# Tuning a nanobody against a DUF1573 protein

The target was a DUF1573 domain-containing protein from a Flavobacteriales bacterium.

Target sequence: MRNILFILTLISLISCQKSDKGITNSLIESGASITVIGNEIIDFGEVTEGEKVDVEFKLKNTGKGDLIISKASASCGCTQLQYPKDIIKEGGVDVLNVTFDSKGRLGKQTKKITIVSNATPNLKILTIKGTVLPFQN

Starting nanobody, numbered sequentially along the chain: QVKLQESGGGLVQPGGSLRLSCASSVPVSSFRDIGWYRQAPGKQRELVAGIRSDGSTYYADSVKGRFTISRDDAKNTVFLQMNSLTTEDTAVYYCNALLRRDSVSYDYWGQGTQVTVSS

In silico complex, binder last:
Amino acid sequence: MRNILFILTLISLISCQKSDKGITNSLIESGASITVIGNEIIDFGEVTEGEKVDVEFKLKNTGKGDLIISKASASCGCTQLQYPKDIIKEGGVDVLNVTFDSKGRLGKQTKKITIVSNATPNLKILTIKGTVLPFQN
Amino acid sequence: QVKLQESGGGLVQPGGSLRLSCASSVPVSSFRDIGWYRQAPGKQRELVAGIRSDGSTYYADSVKGRFTISRDDAKNTVFLQMNSLTTEDTAVYYCNALLRRDSVSYDYWGQGTQVTVSS
Repeated sequence: MRNILFILTLISLISCQKSDKGITNSLIESGASITVIGNEIIDFGEVTEGEKVDVEFKLKNTGKGDLIISKASASCGCTQLQYPKDIIKEGGVDVLNVTFDSKGRLGKQTKKITIVSNATPNLKILTIKGTVLPFQN
Repeated sequence: QVKLQESGGGLVQPGGSLRLSCASSVPVSSFRDIGWYRQAPGKQRELVAGIRSDGSTYYADSVKGRFTISRDDAKNTVFLQMNSLTTEDTAVYYCNALLRRDSVSYDYWGQGTQVTVSS
């Protein structure tokens, strides 16, 4: 009869402690490295205002570990990005696509793209540049 | 500077035919793709037909068997022959071309030509 109280107490403690399930921080182990195949600065040349330009950056994982790109952002809303969402395995290649809309953007243009990843270094800067000419009838 | 200019639009009765032309200021064979999109009132712009640099063609399902795209490299012109037209083909038709240079692609549009299919 003296053991029944211990059993009830243990059950209550176990139930309360199990509410903390699944909160485990994992460090992302990374030996990954981003190498751009080609130029990190791409000159799209001259375009006429209103034209759209799509620029492709080929990204290779030249490191020893899985590469994960967590974010890609551009310096203005005139630039849309499509970046790899899946793991890029060691030696793998994938593509970041940059679309520049030249409407309302006359003159010389320089746009920075920032890639955030688990690589070393964690930030990679890419650049597109070119010149937007006025439309002529 | 690449320019695309459409012509050949107009009013036509159901069952009729039209031929659209897209004149290019540069060789049409230099484009990776050149072809036609259309936009009806209140709808999204949609692909109609295209022709690749190697001469292969592709069509939207809604126009297969009725429309034919062709290319005249000597005239720097792409044509869309539209047969058996219905009122659902009423739209502004845009010439579109994609030029690829290394890692850069350039997207060019014409101003559009109105096609109206009405009794």

Every structure and binding outcome here was computed, and nothing was measured in an experiment.

## The flanks of CDR3

The first step paired Arg101Trp with Tyr108Phe in the nanobody's CDR3 loop. Arg101 had hydrogen-bonded to the backbone of target Asp43, and Tyr108 had rested against target Glu51. The pair was predicted to impair binding severely, and no reliable pose emerged. Removing a positive charge and a hydroxyl beside an acidic surface may have been costly.

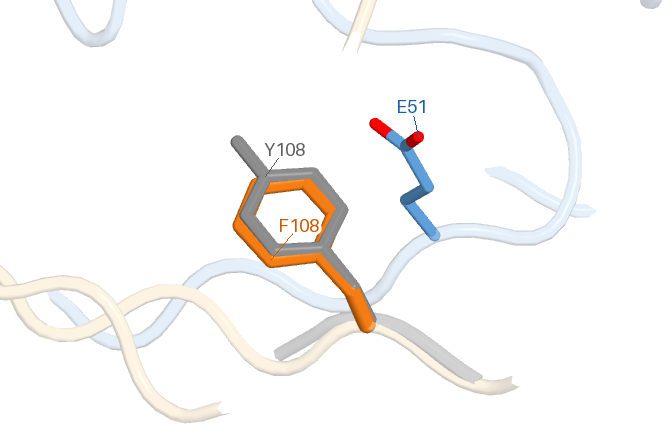
Tyr108Phe overlaid on the earlier pose near target Glu51, with the old side chain in gray, the new one in orange and target residues in blue. These views use one predicted model apiece and draw its polar contacts as dashes; the discussion ignores those that don't recur across predictions.

Arg101Lys and Tyr108Trp revisited the same contacts with target Asp43 and Glu51. This variant was a much poorer predicted binder and could not be placed with confidence. Lysine kept the charge, so arginine's hydrogen-bonding geometry or tryptophan's bulk may have mattered.

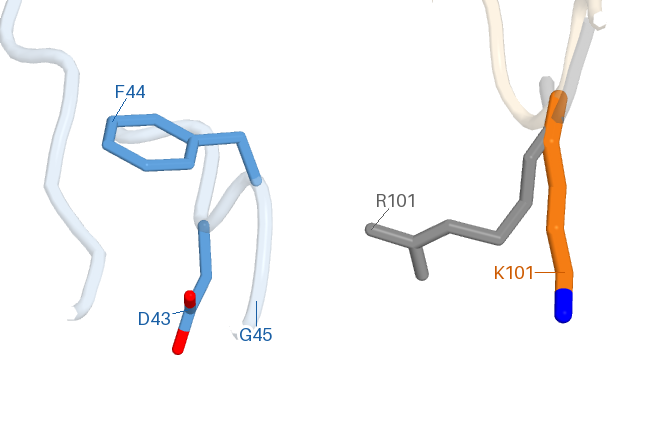
Arg101Lys overlaid on the earlier pose, beside target Asp43, Phe44 and Gly45.

## Around target Glu56

Step 3 combined Arg100Lys and Ser103Gly. Arg100 had formed a salt bridge with target Glu56, while Ser103 had leaned on that residue and paired with its backbone. By the model, binding became far less likely, with no dependable pose. Glycine can make the same backbone bond, but its flexibility may have loosened the loop.

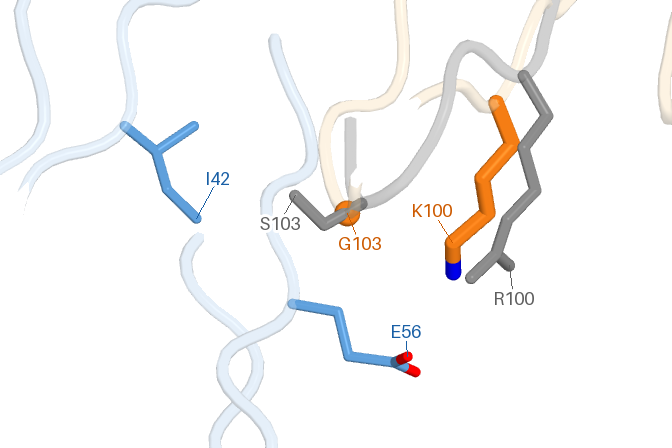
Ser103Gly and Arg100Lys near target Ile42 and Glu56.

Next came Ser103Leu and Ser105Arg, replacing serines that made backbone hydrogen bonds with target Glu56 and Asp54, respectively. The result was a poorer predicted binder, so the starting design remained the running best. Both backbone bonds survived, Leu103 reached target Ile42, and Arg105 added salt bridges to target Asp54 and Glu56 and a hydrogen bond to target Asn97. These extra contacts did not explain the decline.

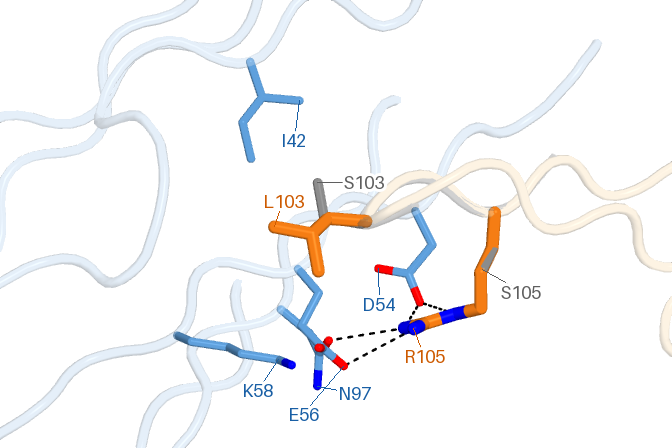
Ser103Leu and Ser105Arg among target Ile42, Asp54, Glu56, Lys58 and Asn97.

## Along the target strand, from Glu51 to Glu56

Step 5 introduced Asp107Glu and Tyr108Ser. Asp107 had only grazed target Lys52, and Tyr108 had lain against target Glu51. Together the mutations were predicted to improve binding, and both were carried forward. Glu107 made a backbone hydrogen bond with target Lys52, and Ser108 both touched and hydrogen-bonded to target Glu51, although the nanobody's Val104 lost contact with target Phe44. The gain probably came from extending the strand-to-strand pairing, but neither mutation was tested alone.

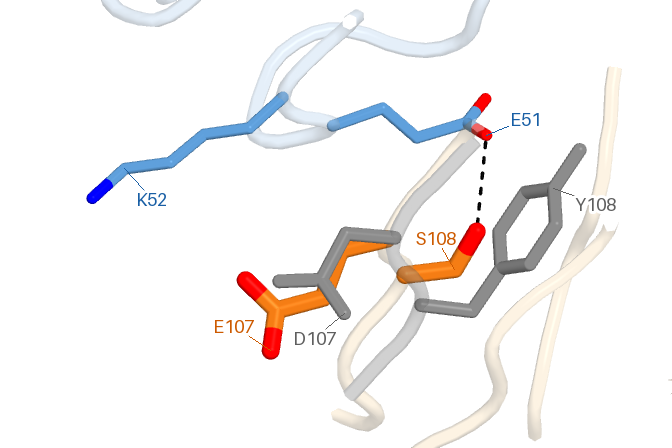
Tyr108Ser and Asp107Glu beside target Glu51 and Lys52.

Ser103Tyr and Tyr106Met followed. Ser103 had paired with target Glu56, while Tyr106 had nestled against target Phe44, Val47 and Val53 and hydrogen-bonded to the Phe44 backbone. Predicted binding fell sharply, leaving no trustworthy pose. Methionine offers neither a ring nor a hydroxyl, and tyrosine may have been too large at 103.

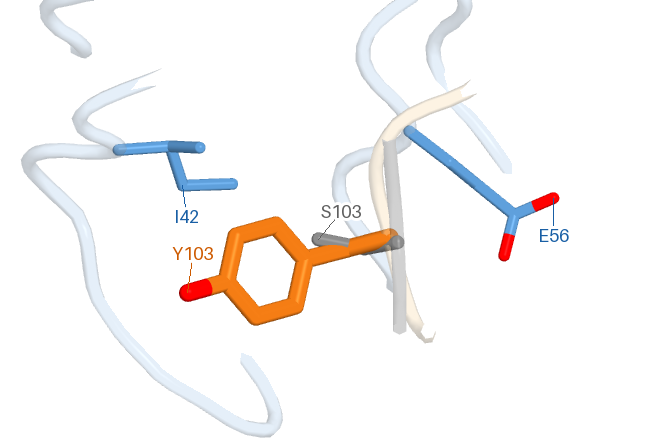
Ser103Tyr near target Ile42 and Glu56.

Step 7 tried Glu107Trp and Ser108Arg, at the residues hydrogen-bonded to target Lys52 and Glu51. The variant was much less likely to bind, by the model. Arg108 formed a salt bridge with target Glu51 and Val104 regained target Phe44, but Trp107 lost the backbone bond and merely brushed target Glu51 and Asp54. The bulky pair may have pried open this end of the strand pairing.

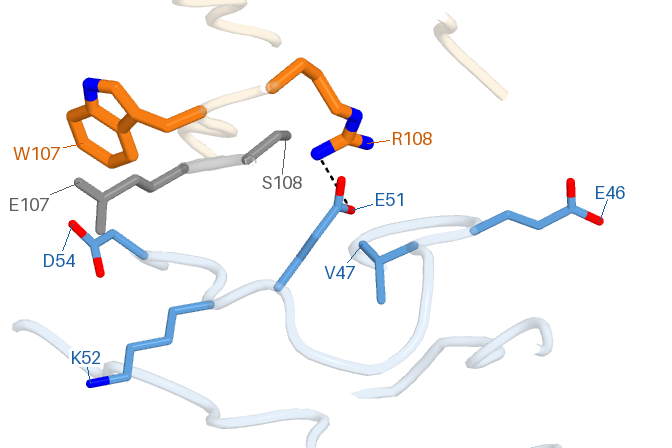
Ser108Arg and Glu107Trp near target Glu46, Val47, Glu51, Lys52 and Asp54.

## The hydrophobic patch at target Phe44

Arg100Lys returned in step 8, alongside Val104Ile. Arg100 had held its salt bridge with target Glu56, and Val104 had packed against target Val55. This was a better predicted binder and became the running best. Ile104 touched target Ile42, Phe44 and Val55, and the nanobody's Val2 gained a backbone hydrogen bond to target Thr48. Lys100 made no lasting contact. Isoleucine's extra carbon probably filled the patch better, and the dispensable salt bridge suggested that glycine had been the larger problem in step 3.

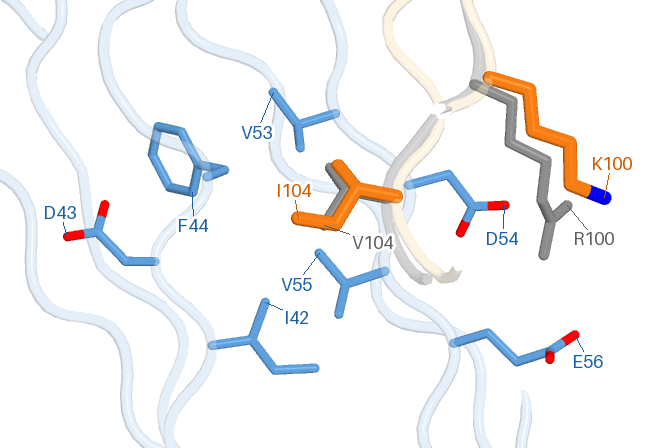
Val104Ile and Arg100Lys with target Ile42, Phe44, Val55 and Glu56.

Step 9 made Ile104Phe and Tyr106Glu. Between them, the old side chains had covered target Ile42, Phe44, Val47, Val53 and Val55. The mutations were predicted to impair binding greatly, and the model found no convincing pose. Glutamate likely suited this greasy patch and its acidic neighbors poorly, and phenylalanine may have crowded it.

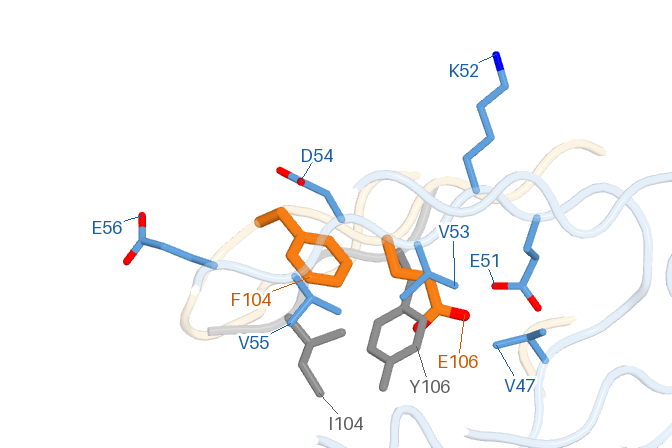
Ile104Phe and Tyr106Glu overlaid on the earlier pose, near target Val47, Val53 and Val55.

Arg101Glu and Ser108Tyr came next. Arg101 by then had no persistent target contact, while Ser108 had hydrogen-bonded to target Glu51. The outcome was a far poorer predicted binder whose placement was uncertain. The acidic target may have repelled the new negative charge, and restoring tyrosine gave up serine's small polar side chain.

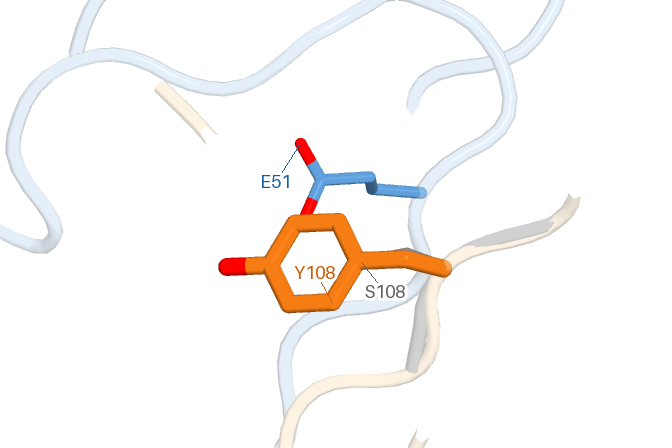
Ser108Tyr overlaid on the earlier pose, beside target Glu51.

Step 11 combined Ile104Val and Tyr106Gln, replacing the two residues that had flanked target Phe44 and covered the nearby valines. By the model, binding was far less likely. Val104 touched only target Phe44, while Gln106 kept target Val47 and hydrogen-bonded to target Glu51 but lost Phe44 and Val53. The nanobody's Arg101 picked up the target's Phe44 backbone, but Gln1, Val2 and Ser108 each lost a contact. Thinner coverage of the hydrophobic patch was the likely cause.

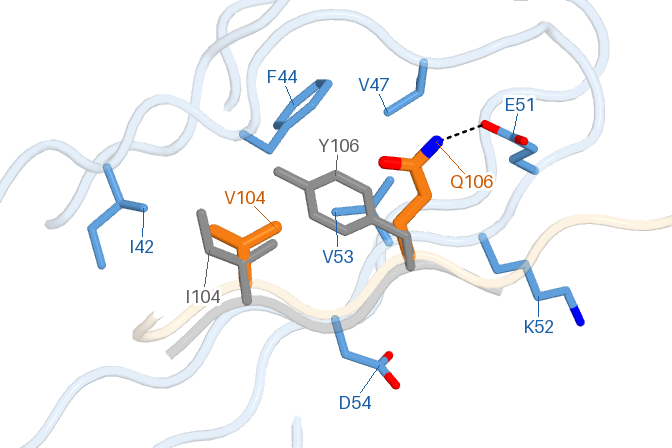
Ile104Val and Tyr106Gln near target Ile42, Phe44, Val47, Glu51 and Val53.

Then came Ile104Pro and Ser105Ala. Ile104 had packed against target Ile42, Phe44 and Val55, and Ser105 had paired with the backbone of target Asp54. The model predicted a large loss of binding and could not settle on a pose. Proline restricts the backbone and may have distorted the pairing on either side of it.

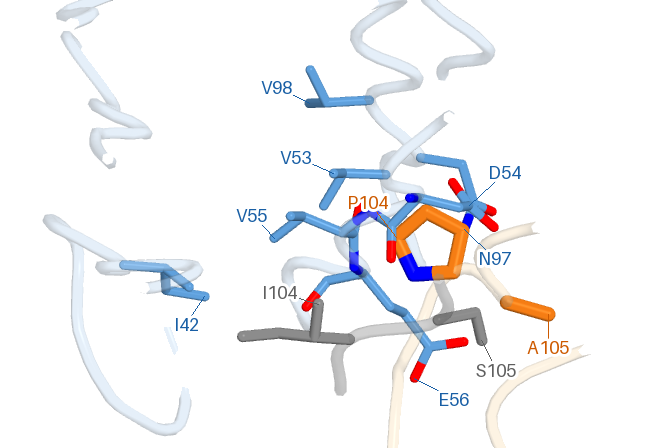
Ile104Pro and Ser105Ala overlaid on the earlier pose, near target Ile42, Asp54, Val55 and Glu56.

## The paired strand and the nanobody's N-terminus

Step 13 joined Phe31Leu, in CDR1, with Ser103Val. Phe31 had made no consistent target contact, and Ser103 had touched and paired with target Glu56. These mutations were predicted to improve binding and entered the running best. Leu31 also lacked a stable contact, and Val103 kept serine's interactions. The nanobody's Gln1 gained a hydrogen bond to the backbone of target Glu46, while Val2 lost its bond to target Thr48. The contacts offered no clear explanation, though valine's preference for strands may have steadied the pairing.

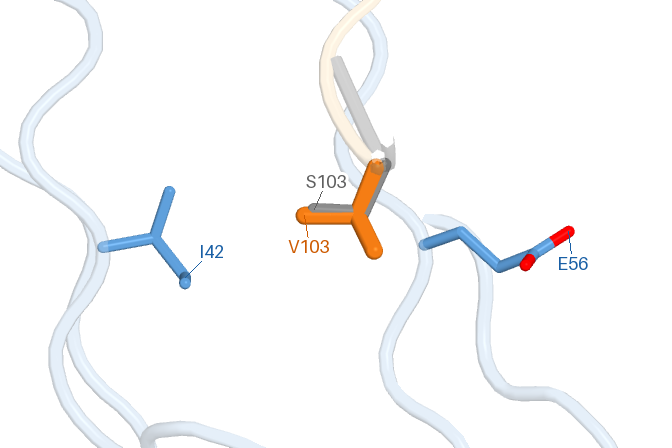
Ser103Val beside target Ile42 and Glu56.

Tyr106His and Ser108Thr were tried next. Tyr106 had engaged target Phe44, Val47 and Val53, and Ser108 target Glu51. The variant was a much poorer predicted binder. His106 kept the valines but lost both the packing and the hydrogen bond at target Phe44, while Thr108 kept only its hydrogen bond to target Glu51. The nanobody's Gln1 and Val2 lost bonds to target Glu51, and Gln1 traded target Glu46 for Thr48. Val103 newly touched target Ile42. Histidine was probably too short to do tyrosine's job.

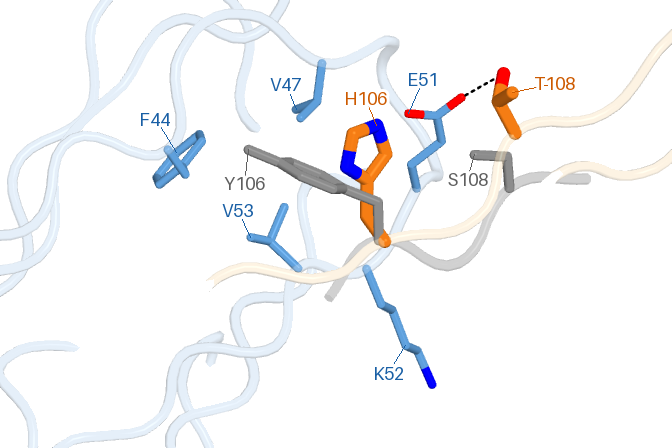
Tyr106His and Ser108Thr among target Phe44, Val47, Glu51, Lys52 and Val53.

Step 15 made Val103Leu and Ser108Val, where the old residues had packed against and hydrogen-bonded to target Glu56 and Glu51, respectively. Binding became much less likely, by the model. Leu103 kept the same contacts, but Val108 lost the hydrogen bond, and the nanobody's Gln1 and Val2 again lost their bonds in the region of target Glu46 and Glu51. Since threonine had accompanied the same N-terminal losses, a branched side chain at 108 may have disturbed that corner.

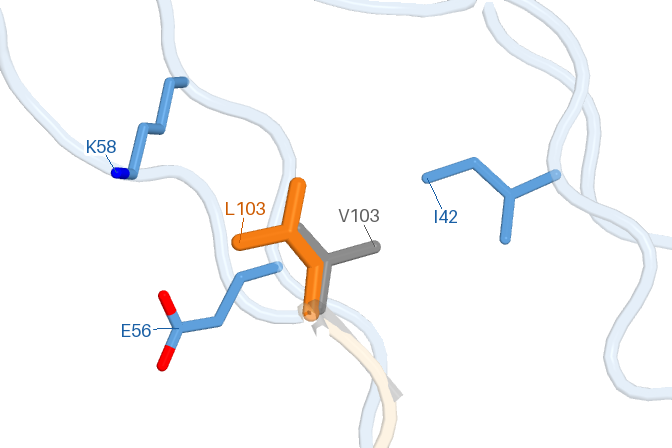
Val103Leu near target Ile42, Glu56 and Lys58.

## The whole interface

The best design overall came from step 13 and carried Phe31Leu, Arg100Lys, Ser103Val, Val104Ile, Asp107Glu and Tyr108Ser. It was a far better predicted binder than the start, with a confidently modelled interface.

Final nanobody: QVKLQESGGGLVQPGGSLRLSCASSVPVSSLRDIGWYRQAPGKQRELVAGIRSDGSTYYADSVKGRFTISRDDAKNTVFLQMNSLTTEDTAVYYCNALLKRDVISYESWGQGTQVTVSS

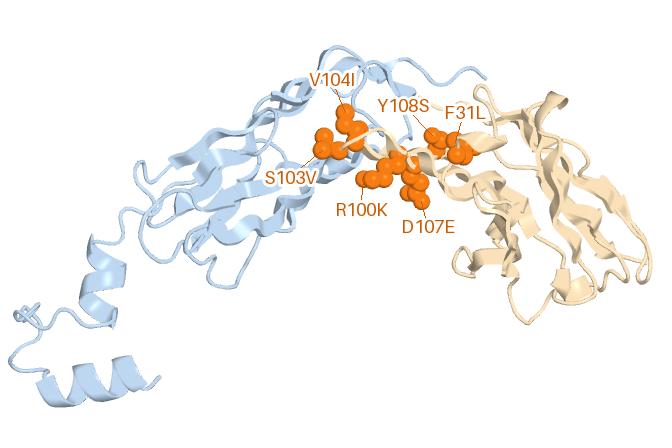
The final complex, with the target in pale blue, the nanobody in pale orange and the side chains that differ from the start as orange spheres.

The predictions favor a CDR3 that lies alongside the target's strand, with nanobody positions 103, 105 and 107 pairing backbone to backbone with target Glu56, Asp54 and Lys52. Compact valine at 103, serine at 105 and glutamate at 107 suit this arrangement. Between them, Ile104 and Tyr106 cover the hydrophobic patch of target Ile42, Phe44, Val47, Val53 and Val55, with the tyrosine also hydrogen-bonding to the Phe44 backbone. Small, polar Ser108 meets target Glu51. From the framework, Gln1 and Val2 add hydrogen bonds nearby, and Gln111 rests against target Phe135 and Asn137.

Because mutations came in pairs, individual preferences remain inferences. Still, the predictions argue against replacing the nanobody's Tyr106 or Arg101, putting glycine or proline in the paired strand, or adding bulk at 103, 107 or 108. New salt bridges came with poorer predicted binding, so the model appears to favor intact backbone pairing and a snug hydrophobic fit over extra charged contacts.